The target was a bacterial B12-binding domain-containing protein, possibly represented here by a single domain. Its site combined strand residues with neighbouring helices and loops, offering exposed backbone, nonpolar patches and charges of both signs. The binder was a 71-residue minibinder.

Target sequence: MTTAPVRVLLSKSFIDSHDRAIKTVATALRDASMEVVLIDYETPEDVVVAALDEDVDVVGLSFMSGGQVDVTATVLDALRTRGAGDVPVVVGGTIRPFDVPALEKAGVAAVFRGGEKLSAMAETFDRLGRRRREEVARHGTR

Starting binder sequence: SPYEGFTDEDLEKIEEILKNMPAEKKAIYAPPPGATAEQVIARLKERAASRKPRRIILLGLEDYIERRRAQ

In silico complex, binder last:
């Protein structure tokens, strides 16, 4: 029985030049049989629009230079307002330990601060995306 | 490589679609392993027709084409 690939949006700020790290994640997700779209955002709204346009199952945000709490909260709030609050958001990169509680309180589904194996990250994205699909299917079946 | 099995005709169609995307902003797209050329082409056409298209870069495609043409 074949299951359609989990669709992931990955994004980082357009001013963040740390391209290699997020591309490495994208490659690992693809190799774990996920469909990946990667964009640089100029505003948090760019992430929300792309997530809706691509009908993604999971959003991943990479932060290497701060802004993780404010940008993530804005994305989560906008997804909820747009009726896509069921799309899990994960956050990764250079995340200060004391920002983790704020991210979790905002509703982030997972935080990757470094040291995680790529395979473990991929398993998390896949699990979250499949769980979201199960919830969408329940609404579709009523 | 996710592009193994794509024909020369498929690759030419893909390259033509990618070349004609007008946007300066980019998106990197990684099709899943096992995606057919027709599925990839359909996704590219959807993105080209969107209200705010991004120029698509297929992850690993350039390297794949260079390797294939060197053989």
């Amino acid at each position: 029985m074949t299951t359609a690939p989990v669709r992931v949006l990955l994004s980082k700020s357009f001013i963040d030049s740390h391209d290699r790290a997020i591309k490495t994640v994208a490659t690992a997700l693809r190799d774990a049989s996920m469909e990946v779209v990667l964009i640089d955002y100029e505003t948090p709204e760019d992430v929300v629009v792309a997530a809706l346009d691509e009908d993604v199952d999971v959003v991943g945000l990479s932060f290497m230079s701060g802004g993780q709490v404010d940008v993530t909260a804005t994305v989560l709030d906008a997804l909820r307002t747009r009726g896509a609050g069921d799309v899990p958001v994960v956050v990764g990169g250079t995340i200060r330990p004391f920002d983790v509680p704020a991210l979790e309180k905002a509703g982030v589904a997972a935080v990757f601060r470094g040291g995680e194996k790529l395979s473990a990250m991929a398993e998390t994205f896949d699990r979250l995306g499949r769980r979201r699909r199960e919830e969408v299917a329940r609404h579709g079946t009523r | 490589s996710p592009y193994e099995g794509f024909t020369d005709e498929d690759l030419e169609k893909i390259e033509e679609i990618l070349k004609n995307m007008p946007a300066e902003k980019k998106a990197i797209y990684a099709p899943p392993p096992g995606a057919t050329a027709e599925q990839v082409i359909a996704r590219l056409k959807e993105r080209a027709a969107s209200r705010k298209p991004r120029r698509i870069i297929l992850l690993g495609l350039e390297d794949y084409i260079e390797r294939r043409r060197a053989q």

In the starting complex, a binder strand ran alongside the target's strand at E35 to D40, and the binder's second helix faced target R7, E35 and E54. All structures were predicted, and every effect on binding was computed from them rather than measured. Each trial was built on, and compared with, the best design so far.

## Trial 1: P33L

Compared with the starting design, P33L was computed to be positive for binding. In the loop after the binder's strand, proline had rested against target R30 and S33. Leucine lay against target D31 and formed a backbone-to-backbone hydrogen bond with R30. Proline has no amide hydrogen to donate, so freeing the backbone probably mattered. Binder P32 also gained contact with target S33 and M34, although binder K25, I28 and L59 lost contacts. P33L was carried forward.

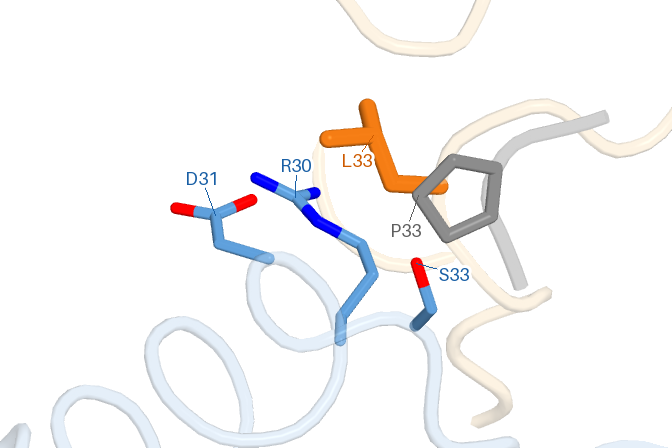
P33L is shown with target R30, D31 and S33; in close-ups the old side chain is gray, the new one orange and target residues blue. The close-ups each come from a single predicted structure, whose polar contacts are dashed; some don't hold up in repeat predictions, and the text doesn't count them.

## Trial 2: A27L

With A27L applied, predicted binding to the target was reduced. Alanine, in the binder's strand, had only grazed target V37, L38 and I39, whereas leucine settled against V37 and I39. The added nonpolar contact did not explain the setback, though a larger side chain may have crowded the paired strands. Alanine stayed.

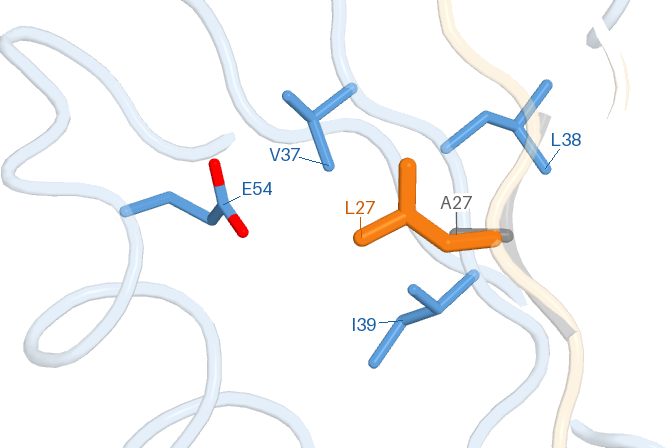
A27L is shown with target V37, L38, I39 and E54.

## Trial 3: K52R

K52R appeared to boost binding in the prediction. Lysine in this binder loop had scarcely reached target D53. Arginine formed a salt bridge with it and lay against target V49, plausibly because its longer side chain and flat end group could serve both neighbours. Binder L33 also gained a backbone hydrogen bond to target S33. K52R joined P33L in the best design so far.

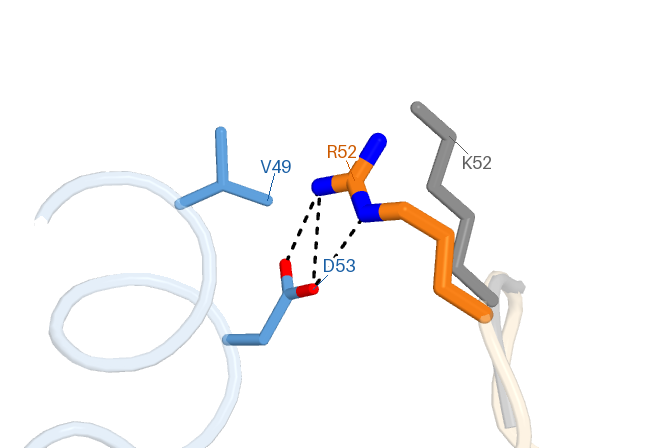
K52R is shown with target V49 and D53.

## Trial 4: S50Y

The modelled effect of S50Y was unfavorable for binding. Serine, in the same binder loop, had made no lasting contact with the target. Tyrosine leaned on target D53 and E54 and hydrogen-bonded to the D53 backbone. However, binder R52 lost target V49, and binder P32 and L33 each gave up a contact, suggesting that the ring fitted at its neighbours' expense. The substitution was dropped.

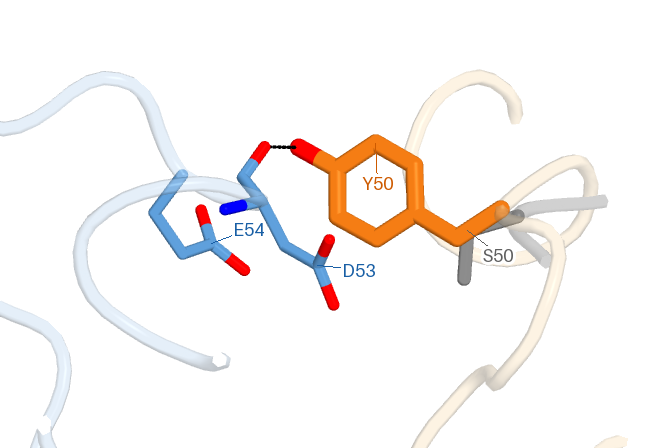
S50Y is shown with target D53 and E54.

## Trial 5: G60D

For predicted binding, G60D was inconsequential. Glycine in this binder loop had stayed clear of the target, while aspartate formed a salt bridge with target R30. Exposed charge pairs often gain little over their interactions with water, which may have applied here. Binder K25 also paired with target D46, a bridge that came with varied outcomes in other trials. Glycine was kept.

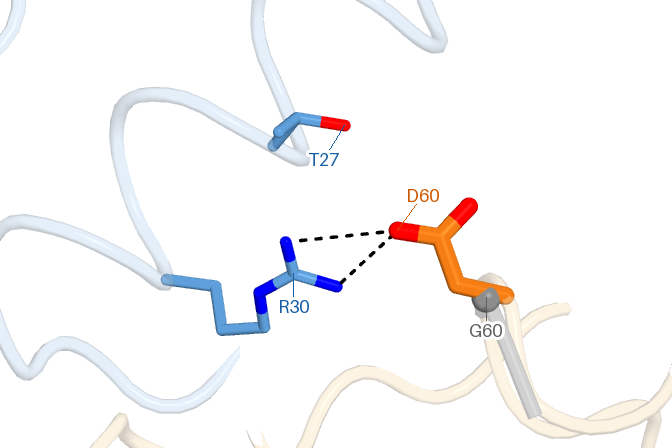
G60D is shown with target T27 and R30.

## Trial 6: R54Y

Against the best design so far, R54Y was computed to be negative for binding. Both arginine and tyrosine at this binder loop position lay against target I39, so the contacts did not explain the difference. Arginine's flexibility, or its charge near an acidic part of the target, may have suited the position better. It was retained.

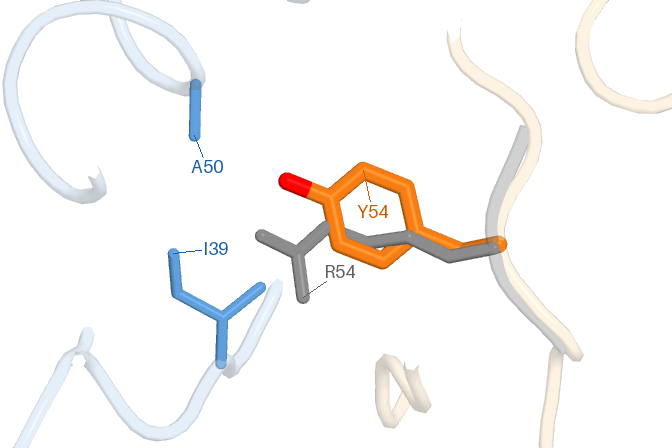
R54Y is shown with target I39 and A50.

## Trial 7: L59E

With L59E applied, binding was predicted to be greatly reduced. In the best design so far, this binder loop leucine covered A26 and T27 on a target helix. Glutamate left that patch and only brushed target R30. The likely cost was the loss of nonpolar cover, made worse by a charge that found no firm partner. Leucine stayed.

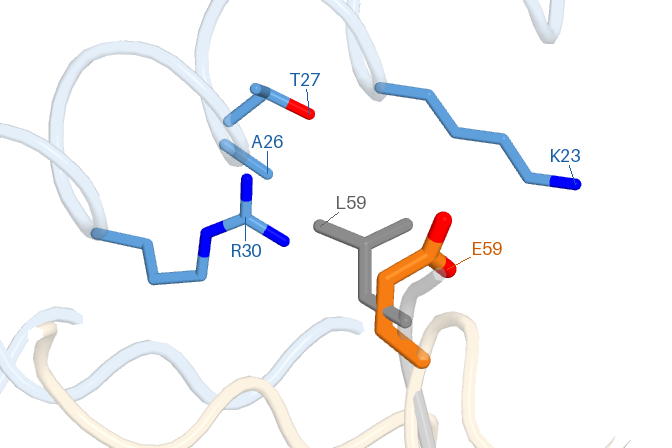
L59E is shown with target K23, A26, T27 and R30.

## Trial 8: L33K

In the model, L33K appeared to be neutral for binding. Like leucine, the binder's lysine made the backbone hydrogen bond with target R30 and lay against target D31, though the hydrogen bond to target S33 disappeared. That such different side chains fared alike supported the idea that the earlier gain here came from replacing proline. Leucine was kept.

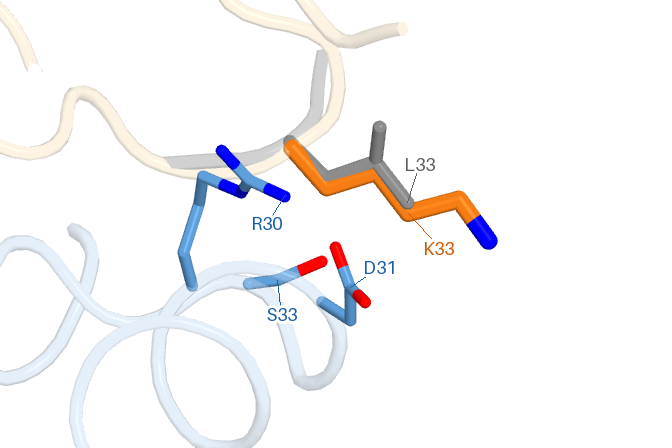
L33K is shown with target R30, D31 and S33.

## Trial 9: I28V, L33M and R54A

Together, I28V, L33M and R54A had a strongly unfavorable predicted effect on binding. In the binder's strand, valine preserved the backbone hydrogen bond with target L38 but lost isoleucine's contact with target K23. Methionine kept leucine's interactions with target R30 and D31, but not S33. Alanine no longer reached target I39. The shortened side chains were plausible causes, since position 33 had tolerated lysine, but no substitution was isolated. All were discarded.

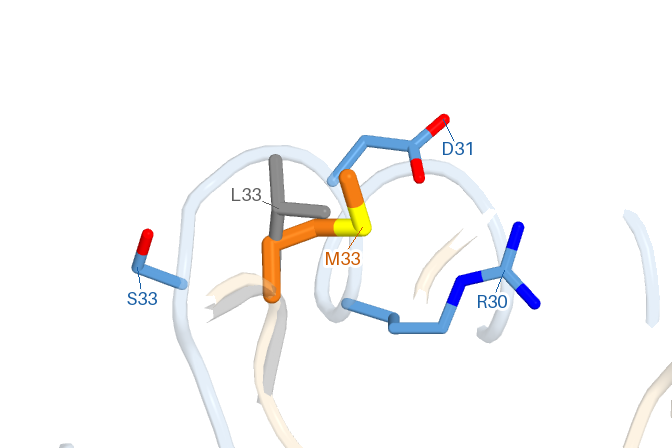
L33M is shown with target R30, D31 and S33.

## Trial 10: R52Y

For binding to the target, R52Y was predicted to make little difference. Tyrosine gave up arginine's salt bridge but lay against both target V49 and D53, while binder R47 and S50 picked up polar contacts with D53. These may have offset losses at binder P32 and L33, including the backbone bond to target R30. Position 52 seemed to need reach across this patch more than a positive charge. Arginine remained.

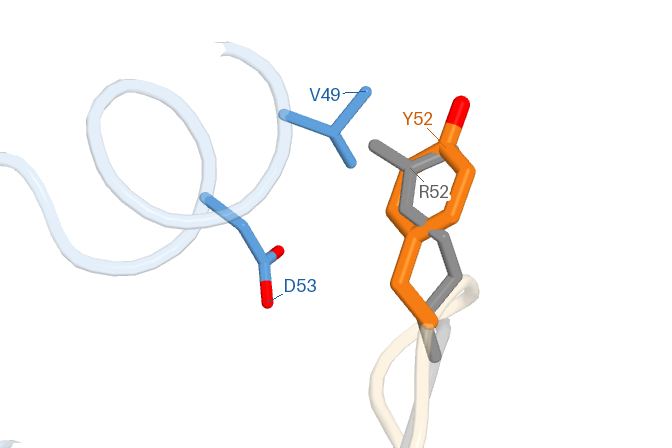
R52Y is shown with target V49 and D53.

## Trial 11: P2V

Relative to the best design so far, P2V was computed to be flat for binding. Near the binder's N-terminus, proline and valine both rested against target R30. These small nonpolar side chains apparently did the same job, and proline was kept.

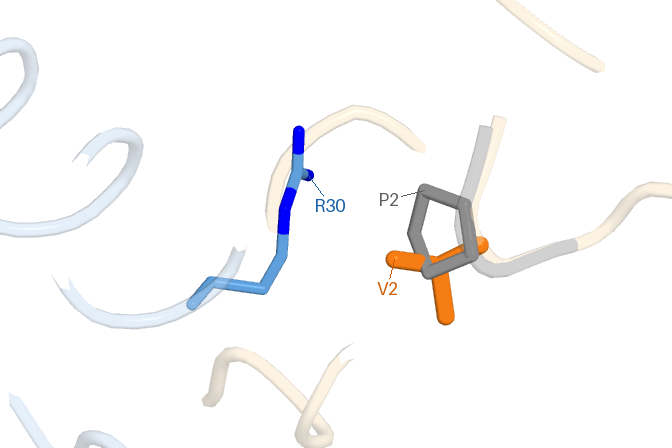
P2V is shown with target R30.

## Trial 12: L59Q

With L59Q applied, modelled binding was reduced. The binder's glutamine hydrogen-bonded to target T27 but gave up leucine's snug fit against A26 and T27. The penalty was smaller than with glutamate, consistent with a patch that preferred nonpolar cover and tolerated a neutral polar group better than an acidic one. Leucine was again retained.

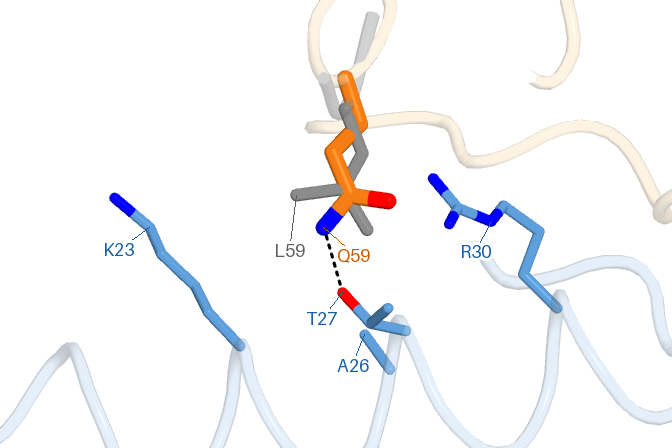
L59Q is shown with target K23, A26, T27 and R30.

## Trial 13: P2S, K25R and R43H

In the prediction, P2S, K25R and R43H together appeared to compromise binding. Serine replaced proline's nonpolar contact with target R30 by a hydrogen bond. Lysine had been marginally in touch with target E42 and D46, and arginine found no stable partner there. In the binder's second helix, R43 had formed salt bridges with target E35 and E54 despite the like charge of target R7 nearby; histidine only skimmed R7 and E35. Losing those bridges was a likely cause, though it was not tested alone. None was kept.

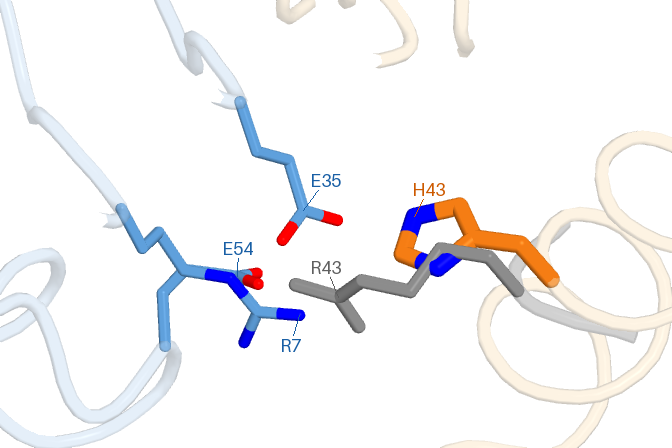
R43H is shown with target R7, E35 and E54.

## Trial 14: P32E

The computed effect of P32E was neutral for binding. In the loop after the binder's strand, glutamate preserved proline's contacts with target P5, S33 and M34, but placed its charge near target E35. Binder R43 lost its bridge to target E54, and binder L33 its bond to target S33. The preserved contacts may have been enough to absorb these changes. Proline stayed.

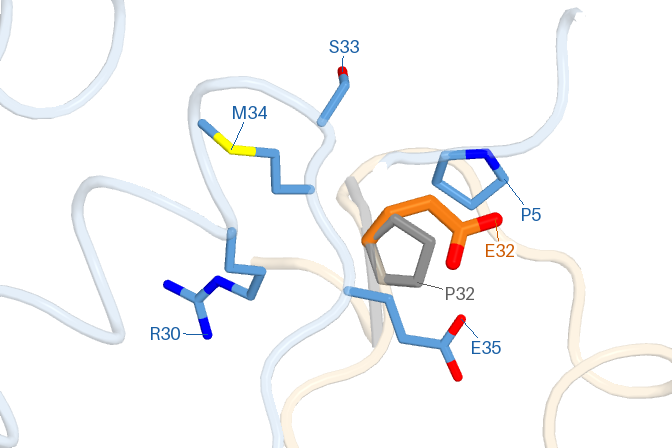
P32E is shown with target P5, R30, S33, M34 and E35.

## Trial 15: I28L, A30M and R47K

For predicted binding, the combination of I28L, A30M and R47K was harmful. Both substituted strand positions kept their backbone bonds. Leucine moved the side-chain contact from target K23 to L38, and methionine extended alanine's contact with target R30 to A26 and T27. In the second helix, lysine retained the salt bridge to target E54 but lost arginine's close fit against it. Binder L59 lost target A26, and binder Y29 its hydrogen bond to target E35. The contacts singled out no cause, and the set was dropped.

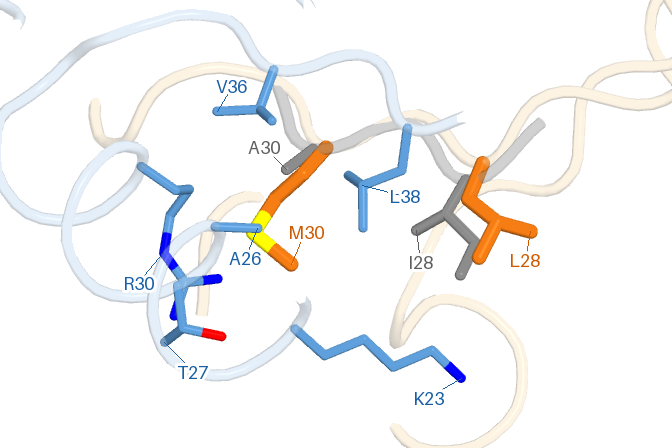
A30M and I28L are shown with target K23, A26, T27, R30, V36 and L38.

## Trial 16: A30L, R47M and R51Q

Against the best design so far, A30L, R47M and R51Q together were computed to be positive for binding. Leucine kept the strand's backbone bond with target V36 and filled space among target A26, R30 and V36, where alanine's side chain had met only R30. Methionine lay against target E54 without arginine's salt bridge, and glutamine in the following loop gave up a bridge to target D53. Better nonpolar filling may have outweighed the lost charge pairs, but no substitution could be credited alone. Binder L59 and Y29 lost the same contacts as in trial 15, so those losses did not distinguish the outcomes. All three substitutions were kept.

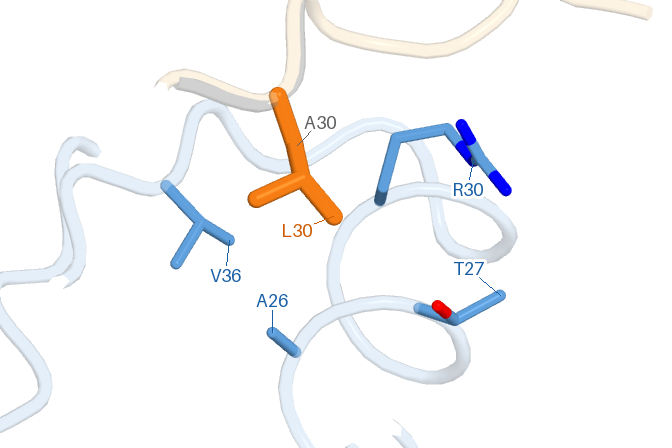
A30L is shown with target A26, T27, R30 and V36.

## The final design

The best design overall carried A30L, P33L, R47M, R51Q and K52R. It was predicted to bind far better than the starting design, and its interface was modelled with confidence.

Final binder sequence: SPYEGFTDEDLEKIEEILKNMPAEKKAIYLPPLGATAEQVIARLKEMAASQRPRRIILLGLEDYIERRRAQ

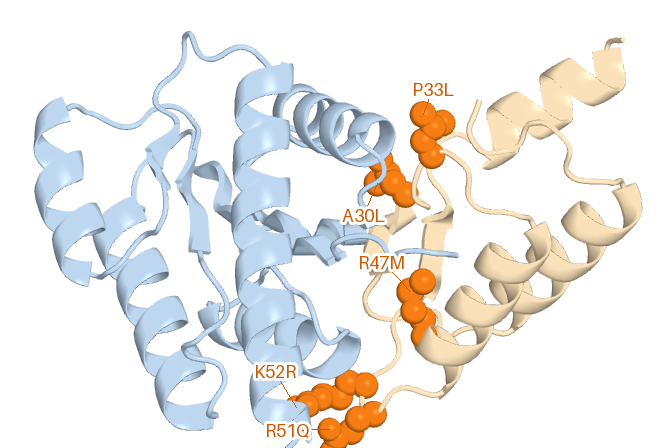
The whole final complex is shown with the target pale blue, the binder pale orange and side chains that differ from the start as orange spheres.

## What the target wanted

The predictions favored a binder strand paired through positions 28 and 30 with the backbone of target L38 and V36. Along it, they favored alanine over leucine at 27, while leucine at 30 belonged to an improved combination and both sets that replaced I28 fared worse. In the next loop, proline or glutamate at 32 covered target P5, S33 and M34, and position 33 did better with leucine or lysine than with proline.

On the target's acidic side, the predictions favored a long or broad side chain at binder 52, arginine or tyrosine, spanning target V49 and D53. They also supported keeping binder R54 against target I39 and, less certainly, binder R43 between target E35 and E54. Leucine was preferred at binder 59, although it had no firm target contact in the final model.

The changes to avoid were glutamate or glutamine at binder 59, added bulk at 27, and tyrosine at 50 or 54. Extra salt bridges were no reliable guide to predicted binding: the one from binder D60 brought no gain, and the best design had given up those at binder 47 and 51.